Nanobody variants against a Spiroplasma zinc ribbon protein

The target is a zinc ribbon domain-containing protein from an unclassified Spiroplasma, possibly a single domain of it: MSDGNKNYKKCQSCALAINNDKNRGTNEDGTLSAKYCWHCYKNGQFTQPNINCDEMQQISFSFFKKQHPIKAFFFRKSYFKAIAKLSRWMDKNK

The starting nanobody, numbered sequentially along its chain: EVQLVESGGGLVQAGGSLRLSCVASGIDVEDSALAWYRQPPGNERDWVATIVDRLLTYADSVKGRFTVSRDNAKNTLYLQMNSLEPEDTATYYCWDLYNRIWGQGTLVTVSS

The two are predicted to dock like this:
């Protein structure tokens, strides 16, 4: 509920664009997530809580490749690095 | 048009096994991002497993008991469920992550 101080343009778990409200996940109280997409975050919880960054990089890249096959051919490594910098994977306080 | 059709559900005793199938049309299972979800009676749909390329991921509650596989020639995704518990009772759905399409679901009931 108090998680609305930043409005991210991309899911901080998988990089899916979330500037469209239809792509946002939901908090426990049913409100839309400021940080995460519907695939990654539902009812205040990650849908795949035990997935690691490497696994999410592969899933997210497959979605990126479908949408941008030419870019995916050339920018796989850069894309993987971008996923690793998302806040879900940079949080060391857990 | 993308369609997913689940089958293989039924009644099984605790400790038993069951294999679910998800037959796809309009996509190639080999090149797709697919998942299994389940909806226990009176509850929301919960994630069970995802397969993307060669990556298989599972919910903790099913790890070691459930296995996802695919048969590209039959364009079918499978969920092998072993050591079933009454808590596994649910309607199981196949989900296409790219197209955001659900199947109609298949009911699995695990009796004690």
């Amino acid at each position: 509920m108090s998680d609305g101080n930043k409005n991210y343009k991309k899911c901080q778990s998988c990089a899916l664009a979330i500037n469209n409200d239809k792509n946002r996940g939901t908090n426990e109280d049913g409100t839309l997530s400021a940080k995460y997409c519907w695939h990654c975050y539902k009812n205040g919880q990650f849908t795949q809580p035990n997935i690691n960054c490497d696994e999410m990089q592969q899933i997210s890249f497959s979605f990126f490749k479908k949408q941008h096959p030419i870019k995916a051919f050339f920018f796989r490594k850069s894309y993987f690095k971008a996923i690793a910098k998302l806040s879900r994977w940079m949080d060391k306080n857990k | 048009e993308v369609q997913l059709v689940e089958s293989g559900g039924g009644l099984v005793q605790a400790g038993g096994s069951l294999r679910l199938s998800c037959v796809a049309s309009g996509i190639d299972v080999e090149d797709s991002a697919l998942a299994w979800y389940r909806q226990p009676p009176g509850n929301e749909r919960d994630w069970v497993a995802t397969i993307v390329d060669r990556l298989l991921t599972y919910a903790d509650s099913v790890k070691g008991r459930f296995t996802v596989s695919r048969d590209n020639a039959k364009n079918t995704l499978y969920l092998q469920m072993n050591s079933l518990e009454p808590e596994d009772t649910a309607t199981y759905y196949c989900w296409d992550l790219y197209n955001r399409i659900w199947g109609q679901g298949t009911l699995v009931t695990v009796s004690s």

All structures and outcomes here are computed predictions, and none comes from an experiment.

Modeling suggests that with T50->V/T57->I/W95->Y/Y98->L the binder loses affinity. In the parent's CDR3, W95 rests on target W38, while Y98 lies against target S62, F63 and K66 and hydrogen-bonds to the S62 backbone. In CDR2, T57 meets target E55 and T50 grazes target Q48 and I59. Leucine cannot make the tyrosine's hydrogen bond, but any of the mutations could be why the variant has no reliable placement.

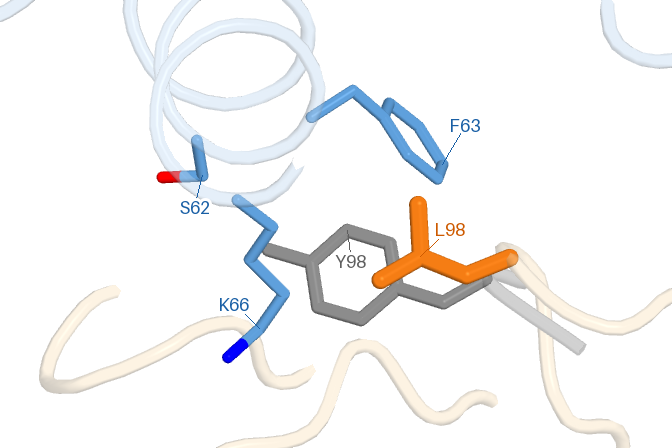
Binder Y98->L beside target S62, F63 and K66, with the old side chain gray, the new one orange and target residues blue. These views use one predicted model apiece and draw its polar contacts as dashes; the text goes by what most predictions agree on, which may be fewer bonds.

Against the target, the V52->L form is predicted to perform worse than the parent. V52 in CDR2 only brushes the target helix at Q58, I59 and S62. Leucine adds reach, yet the binding mode becomes uncertain, which such light contacts do not explain.

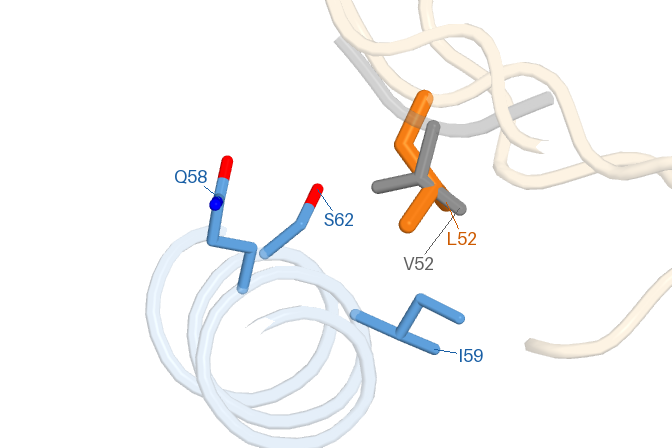
Binder V52->L with target Q58, I59 and S62.

The binder is changed by L97->D, and predicted binding is impaired. L97 in CDR3 leans on target H39, and with aspartate no clear pose emerges. In this parent, a short charged group may not make up for the lost nonpolar contact.

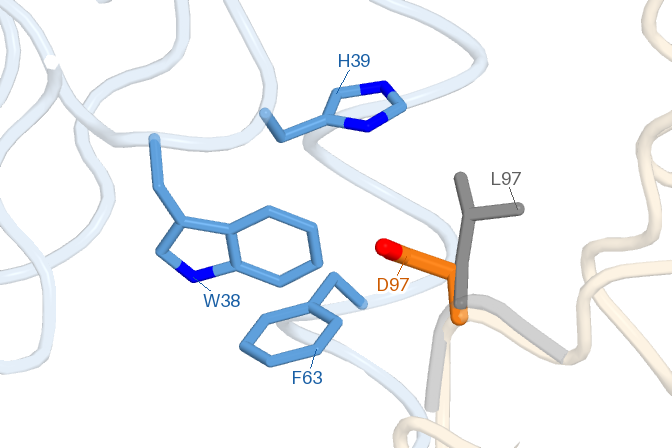
Binder L97->D, laid onto the parent's pose, with target W38, H39 and F63.

With T50->S/V52->A/L97->V/Y98->W, modeling suggests a loss of affinity. The binder's side chains shrink near target Q48, I59 and H39, while a bulkier ring replaces the tyrosine bonded to the target's S62 backbone. The variant cannot be placed with confidence, and the effects cannot be separated.

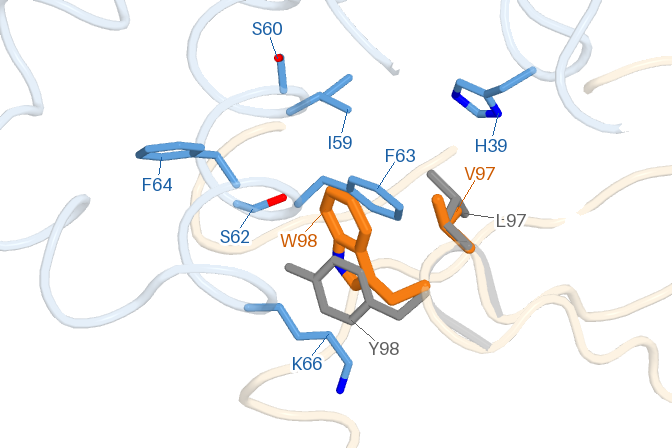
Binder Y98->W and L97->V, laid onto the parent's pose, with target residues including H39, S62, F63 and K66.

The L97->S form is expected to bind less well than the parent. Serine offers target H39 far less surface than leucine does, and the pose is again unresolved. This parent seems to depend on that leucine contact.

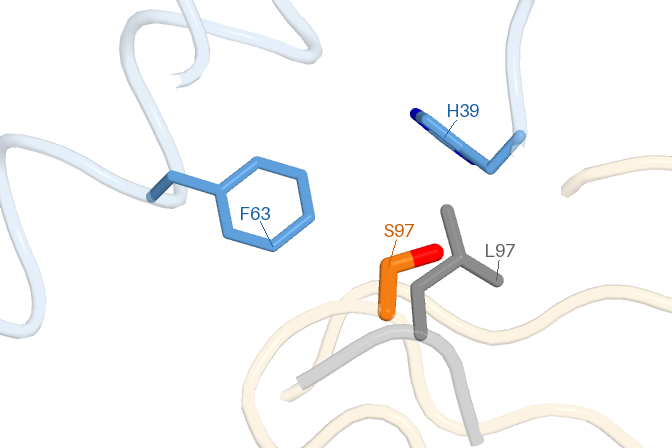
Binder L97->S with target H39 and F63.

CDR2 is changed by T50->S/D53->T/L55->V, and computed binding weakens. Binder L55 lies along target E55, Q58 and I59, whereas T50 and D53 make only glancing contacts, the latter with target S62 and K65. Valine may be too short to span the helix face, though it is not tested alone. No dependable complex is found.

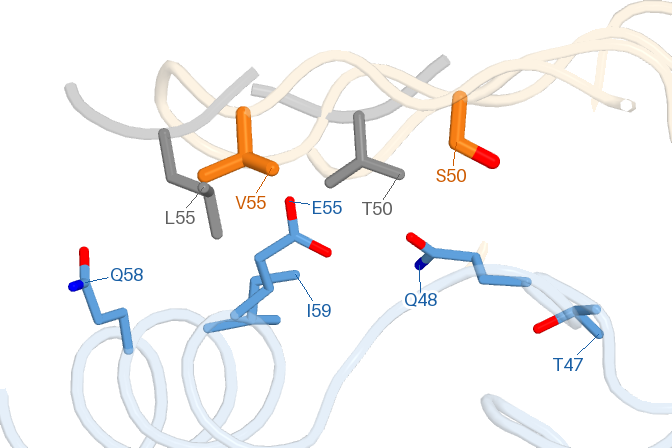
Binder L55->V and T50->S with target T47, Q48, E55, Q58 and I59.

Modeling suggests that D53->E/L97->I/Y98->F/R100->D lowers affinity. In the parent, CDR3's R100 hydrogen-bonds to target N23 and lies against target W38. Aspartate reverses its charge and shortens its reach, while phenylalanine removes the hydroxyl of binder Y98. Either could unsettle the pose, as could the milder swaps near target K65 and H39.

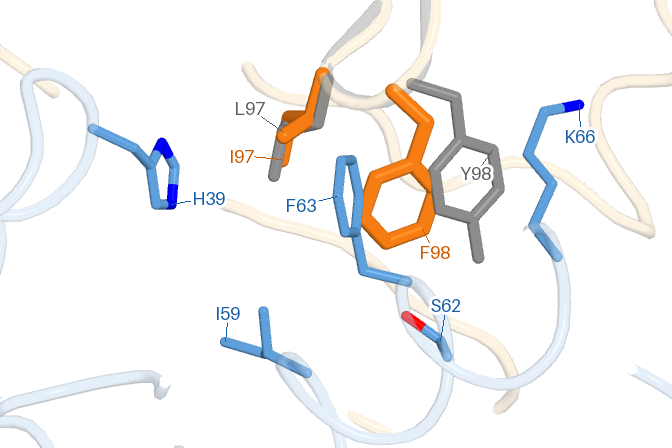
Binder Y98->F and L97->I, laid onto the parent's pose, with target H39, I59, S62, F63 and K66.

The V52->T/D53->S/R100->F form falls behind the parent in predicted binding and has no well-defined pose. Phenylalanine could in principle stack on target W38, but it cannot keep the arginine's hydrogen bond to target N23. The CDR2 mutations alter light contacts around target S62 and may also contribute.

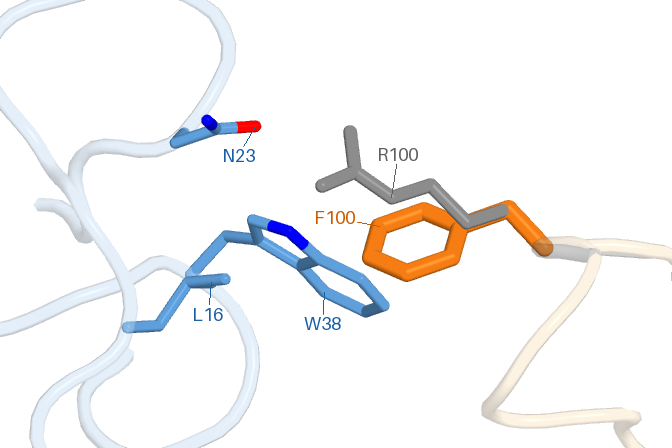
Binder R100->F, laid onto the parent's pose, with target L16, N23 and W38.

The binder is changed by L55->H, and the predicted result is weaker binding. A rigid, polar ring replaces the leucine lying over target E55, Q58 and I59, and the docking becomes uncertain. This patch probably prefers a nonpolar chain that can follow its contour.

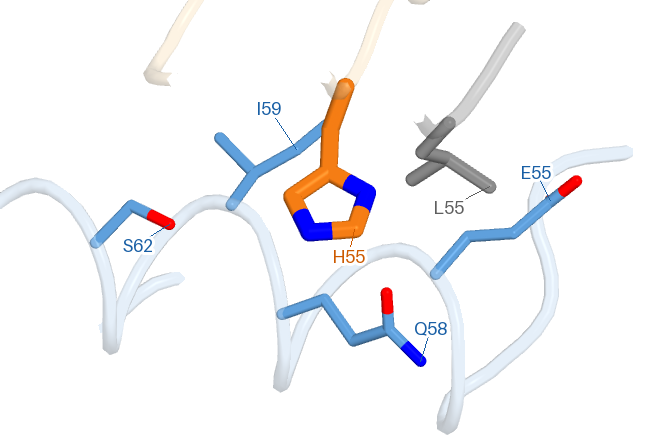
Binder L55->H with target E55, Q58, I59 and S62.

Modeling suggests that with L55->M the binder gains affinity. Methionine covers the same target E55, Q58 and I59, and hydrogen bonds appear nearby, from binder W47 and T50 to target Q48 and from binder T57 to target E55. The flexible, unbranched chain may let CDR2 and the adjoining framework settle more closely. This variant becomes the parent.

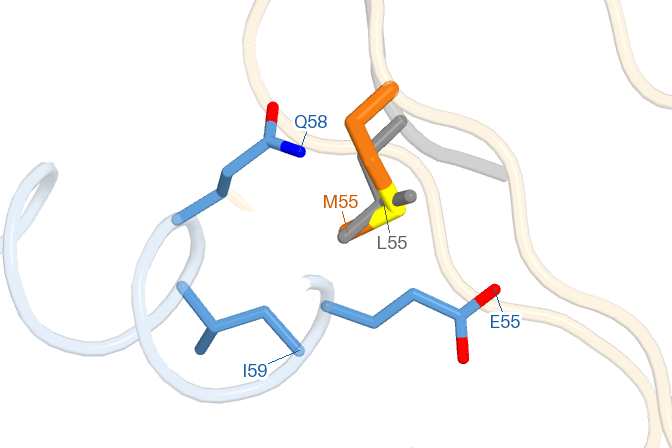
Binder L55->M with target E55, Q58 and I59.

Against the target, the S32->N/V52->L/T57->V/L97->E form is predicted to outperform the parent. L52 presses on target Q58 and S62 as well as I59, the valine's main partner. V57 gives up the threonine's hydrogen bond to target E55, but stays against E55 and I51 and reaches target N50. E97 hydrogen-bonds to target H39 and Q48 while keeping the leucine's contact with target F63. N32 in CDR1 just reaches target K66.

Elsewhere, binder E44 gains a salt bridge to target K42 as binder D53 loses one to target K65. Binder W47 trades its hydrogen bond to target Q48 for contact with P49 and N50, and binder D60 lies less closely against target N50. No single mutation can take the credit, and V52->L was unfavorable alone, so its surroundings evidently matter. All four are carried forward.

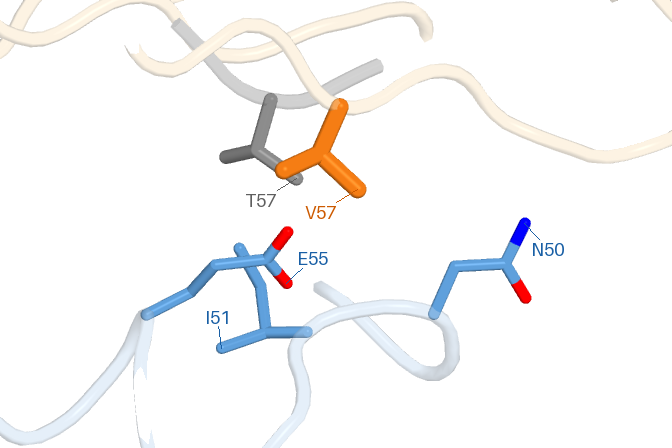
Binder T57->V with target N50, I51 and E55.

The binder is changed by N32->R, and predicted binding drops sharply. N32 only skims target K66. Arginine would bring a long, positive side chain toward that lysine, so repulsion or crowding may explain why no convincing pose remains.

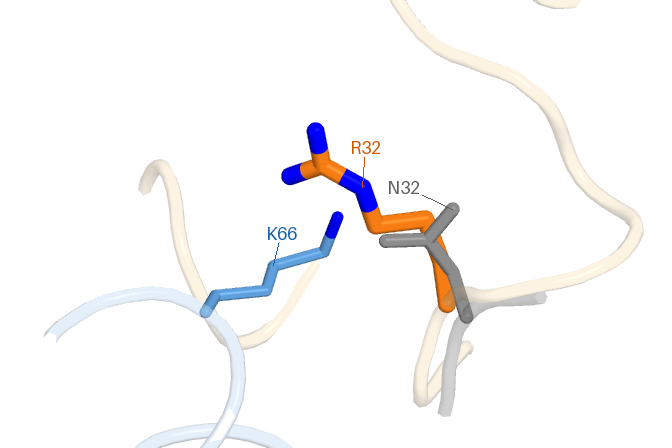
Binder N32->R with target K66.

Modeling suggests that V57->F costs the binder much of its affinity. The valine fits against target N50, I51 and E55, where threonine, of similar size, also sat. A phenyl ring is probably too large for this space, and the complex is no longer clearly defined.

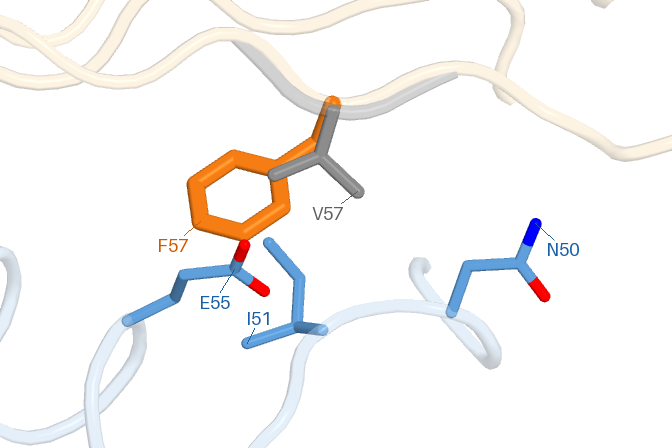
Binder V57->F, laid onto the parent's pose, with target N50, I51 and E55.

The Y98->F form is predicted to perform far worse than the parent, with no trustworthy pose. Only the hydroxyl is removed from a ring that lies against target F63, K66 and Q67. That group appears important, although Y98 shows no hydrogen bond to the target in this parent, so the contacts leave the size of the loss unexplained.

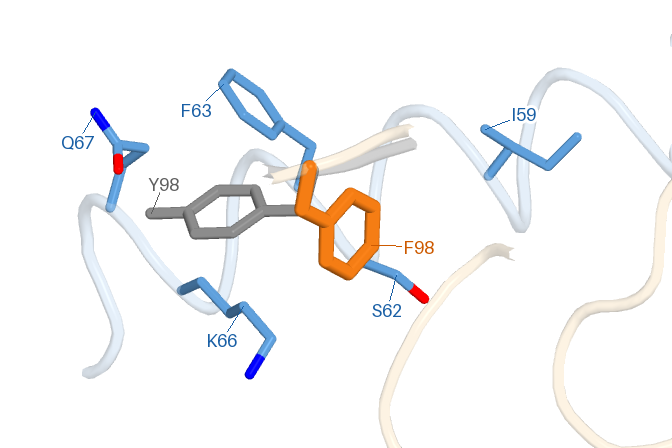
Binder Y98->F with target I59, S62, F63, K66 and Q67.

CDR2 is changed by T50->S/Y58->F/A59->Y, and computed binding is severely impaired. In the parent, T50 hydrogen-bonds to target Q48, the backbone of Y58 bonds to target N50, and A59 sits lightly beside N50. Serine and phenylalanine could in principle keep those bonds, which makes the bulky new tyrosine a suspect for the lost pose, though an unproven one.

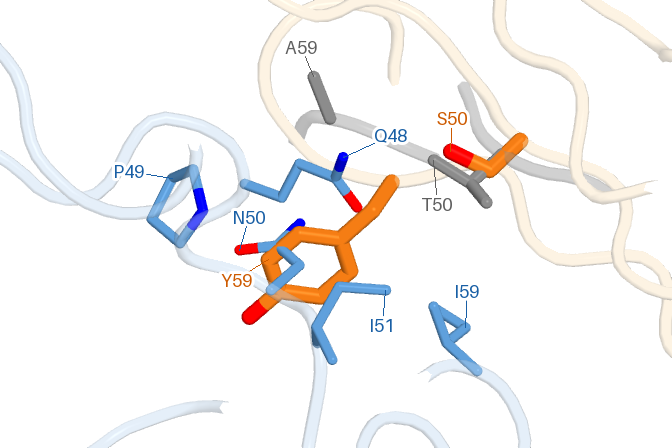
Binder T50->S and A59->Y, laid onto the parent's pose, with target Q48, P49, N50, I51 and I59.

Modeling suggests that W95->T raises affinity. The tryptophan rests on target W38 and H39, whereas threonine makes no lasting contact. Binder R100 gains a hydrogen bond to the backbone of target H39, Y98 gains one to target Q67, and D60 closes on target N50. In exchange, binder W47 and V57 draw away from N50, and T50 loses its bond to target Q48. Removing the large ring may give CDR3 room to seat itself better. The mutation is kept.

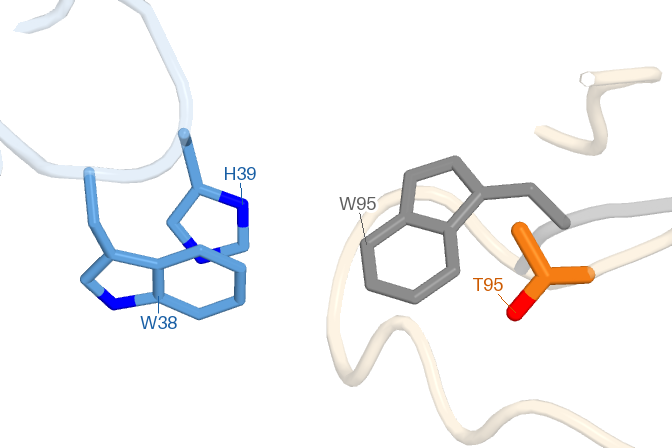
Binder W95->T with target W38 and H39.

Against the target, the A59->V/D96->N/E97->D form is expected to do better than the parent. The shorter D97 leaves the glutamate's partners, target Q48 and F63, to lie against target H39 and hydrogen-bond to it. V59 still only grazes target N50, and N96, like the aspartate before it, has no persistent target contact. Binder Y98 shifts from target Q67 toward C14 and L16, T50 meets target I59, and R100 loses its bond to the H39 backbone.

Aspartate at binder position 97 was unfavorable in the starting design. It may suit the remodeled CDR3, where N96 also removes an adjacent negative charge, but the mutations are not tested separately here. This variant becomes the parent.

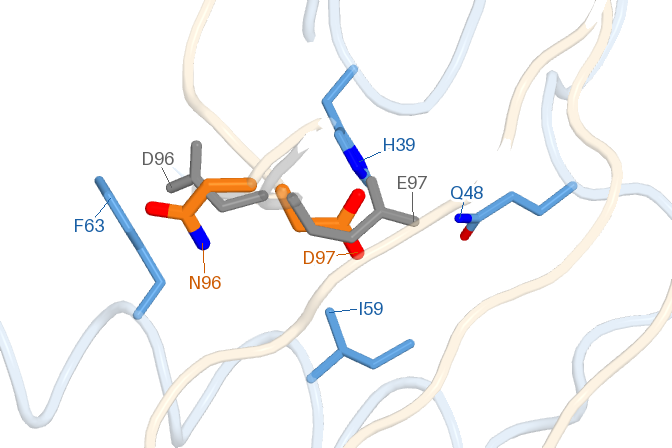
Binder E97->D and D96->N with target H39, Q48, I59 and F63.

The binder is changed by V57->K, and predicted binding is greatly weakened. V57 sits against target E55, so a salt bridge might seem within reach, yet the variant finds no secure pose. As with phenylalanine, the likelier reading is that this site needs a compact side chain.

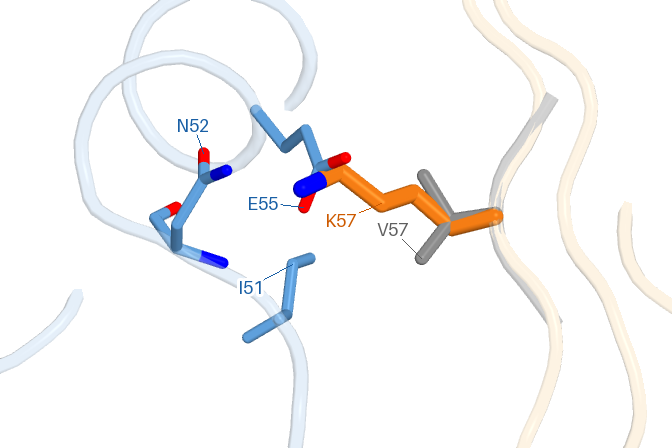
Binder V57->K, laid onto the parent's pose, with target I51, N52 and E55.

The best design carries S32->N/V52->L/L55->M/T57->V/A59->V/W95->T/D96->N/L97->D. It has a confidently modeled interface and is predicted to bind far better than the start: EVQLVESGGGLVQAGGSLRLSCVASGIDVEDNALAWYRQPPGNERDWVATILDRMLVYVDSVKGRFTVSRDNAKNTLYLQMNSLEPEDTATYYCTNDYNRIWGQGTLVTVSS

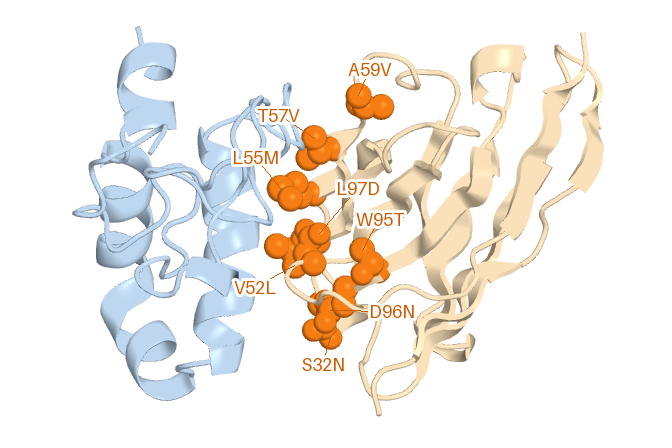
The final complex, with the target pale blue, the binder pale orange and side chains that differ from the start as orange spheres.

The predictions favor a binder that covers the target helix at E55, Q58, I59 and S62 with aliphatic CDR2 side chains: flexible methionine at 55, compact valine at 57 and, in this background, leucine at 52, with T50 also against target I59. Beside this patch, binder D60 and the Y58 backbone hydrogen-bond to target N50, binder W47 rests on target Q48, and binder E44 pairs with target K42.

In CDR3, they favor tyrosine at 98, against target C14, L16, H39 and F63, and a small residue such as threonine at 95. Once the surrounding positions have changed, aspartate at 97 suits target H39. Binder R100 lies on target W38 and bonds to the target's K22 backbone, although its replacement was tried only alongside other mutations.

The predictions disfavor histidine at binder position 55, large or long side chains at 57, arginine at 32 near target K66, and removal of the Y98 hydroxyl. Preferences at binder positions 52 and 97 depend on the rest of the design, so a mutation that loses alone may still belong in a favorable combination.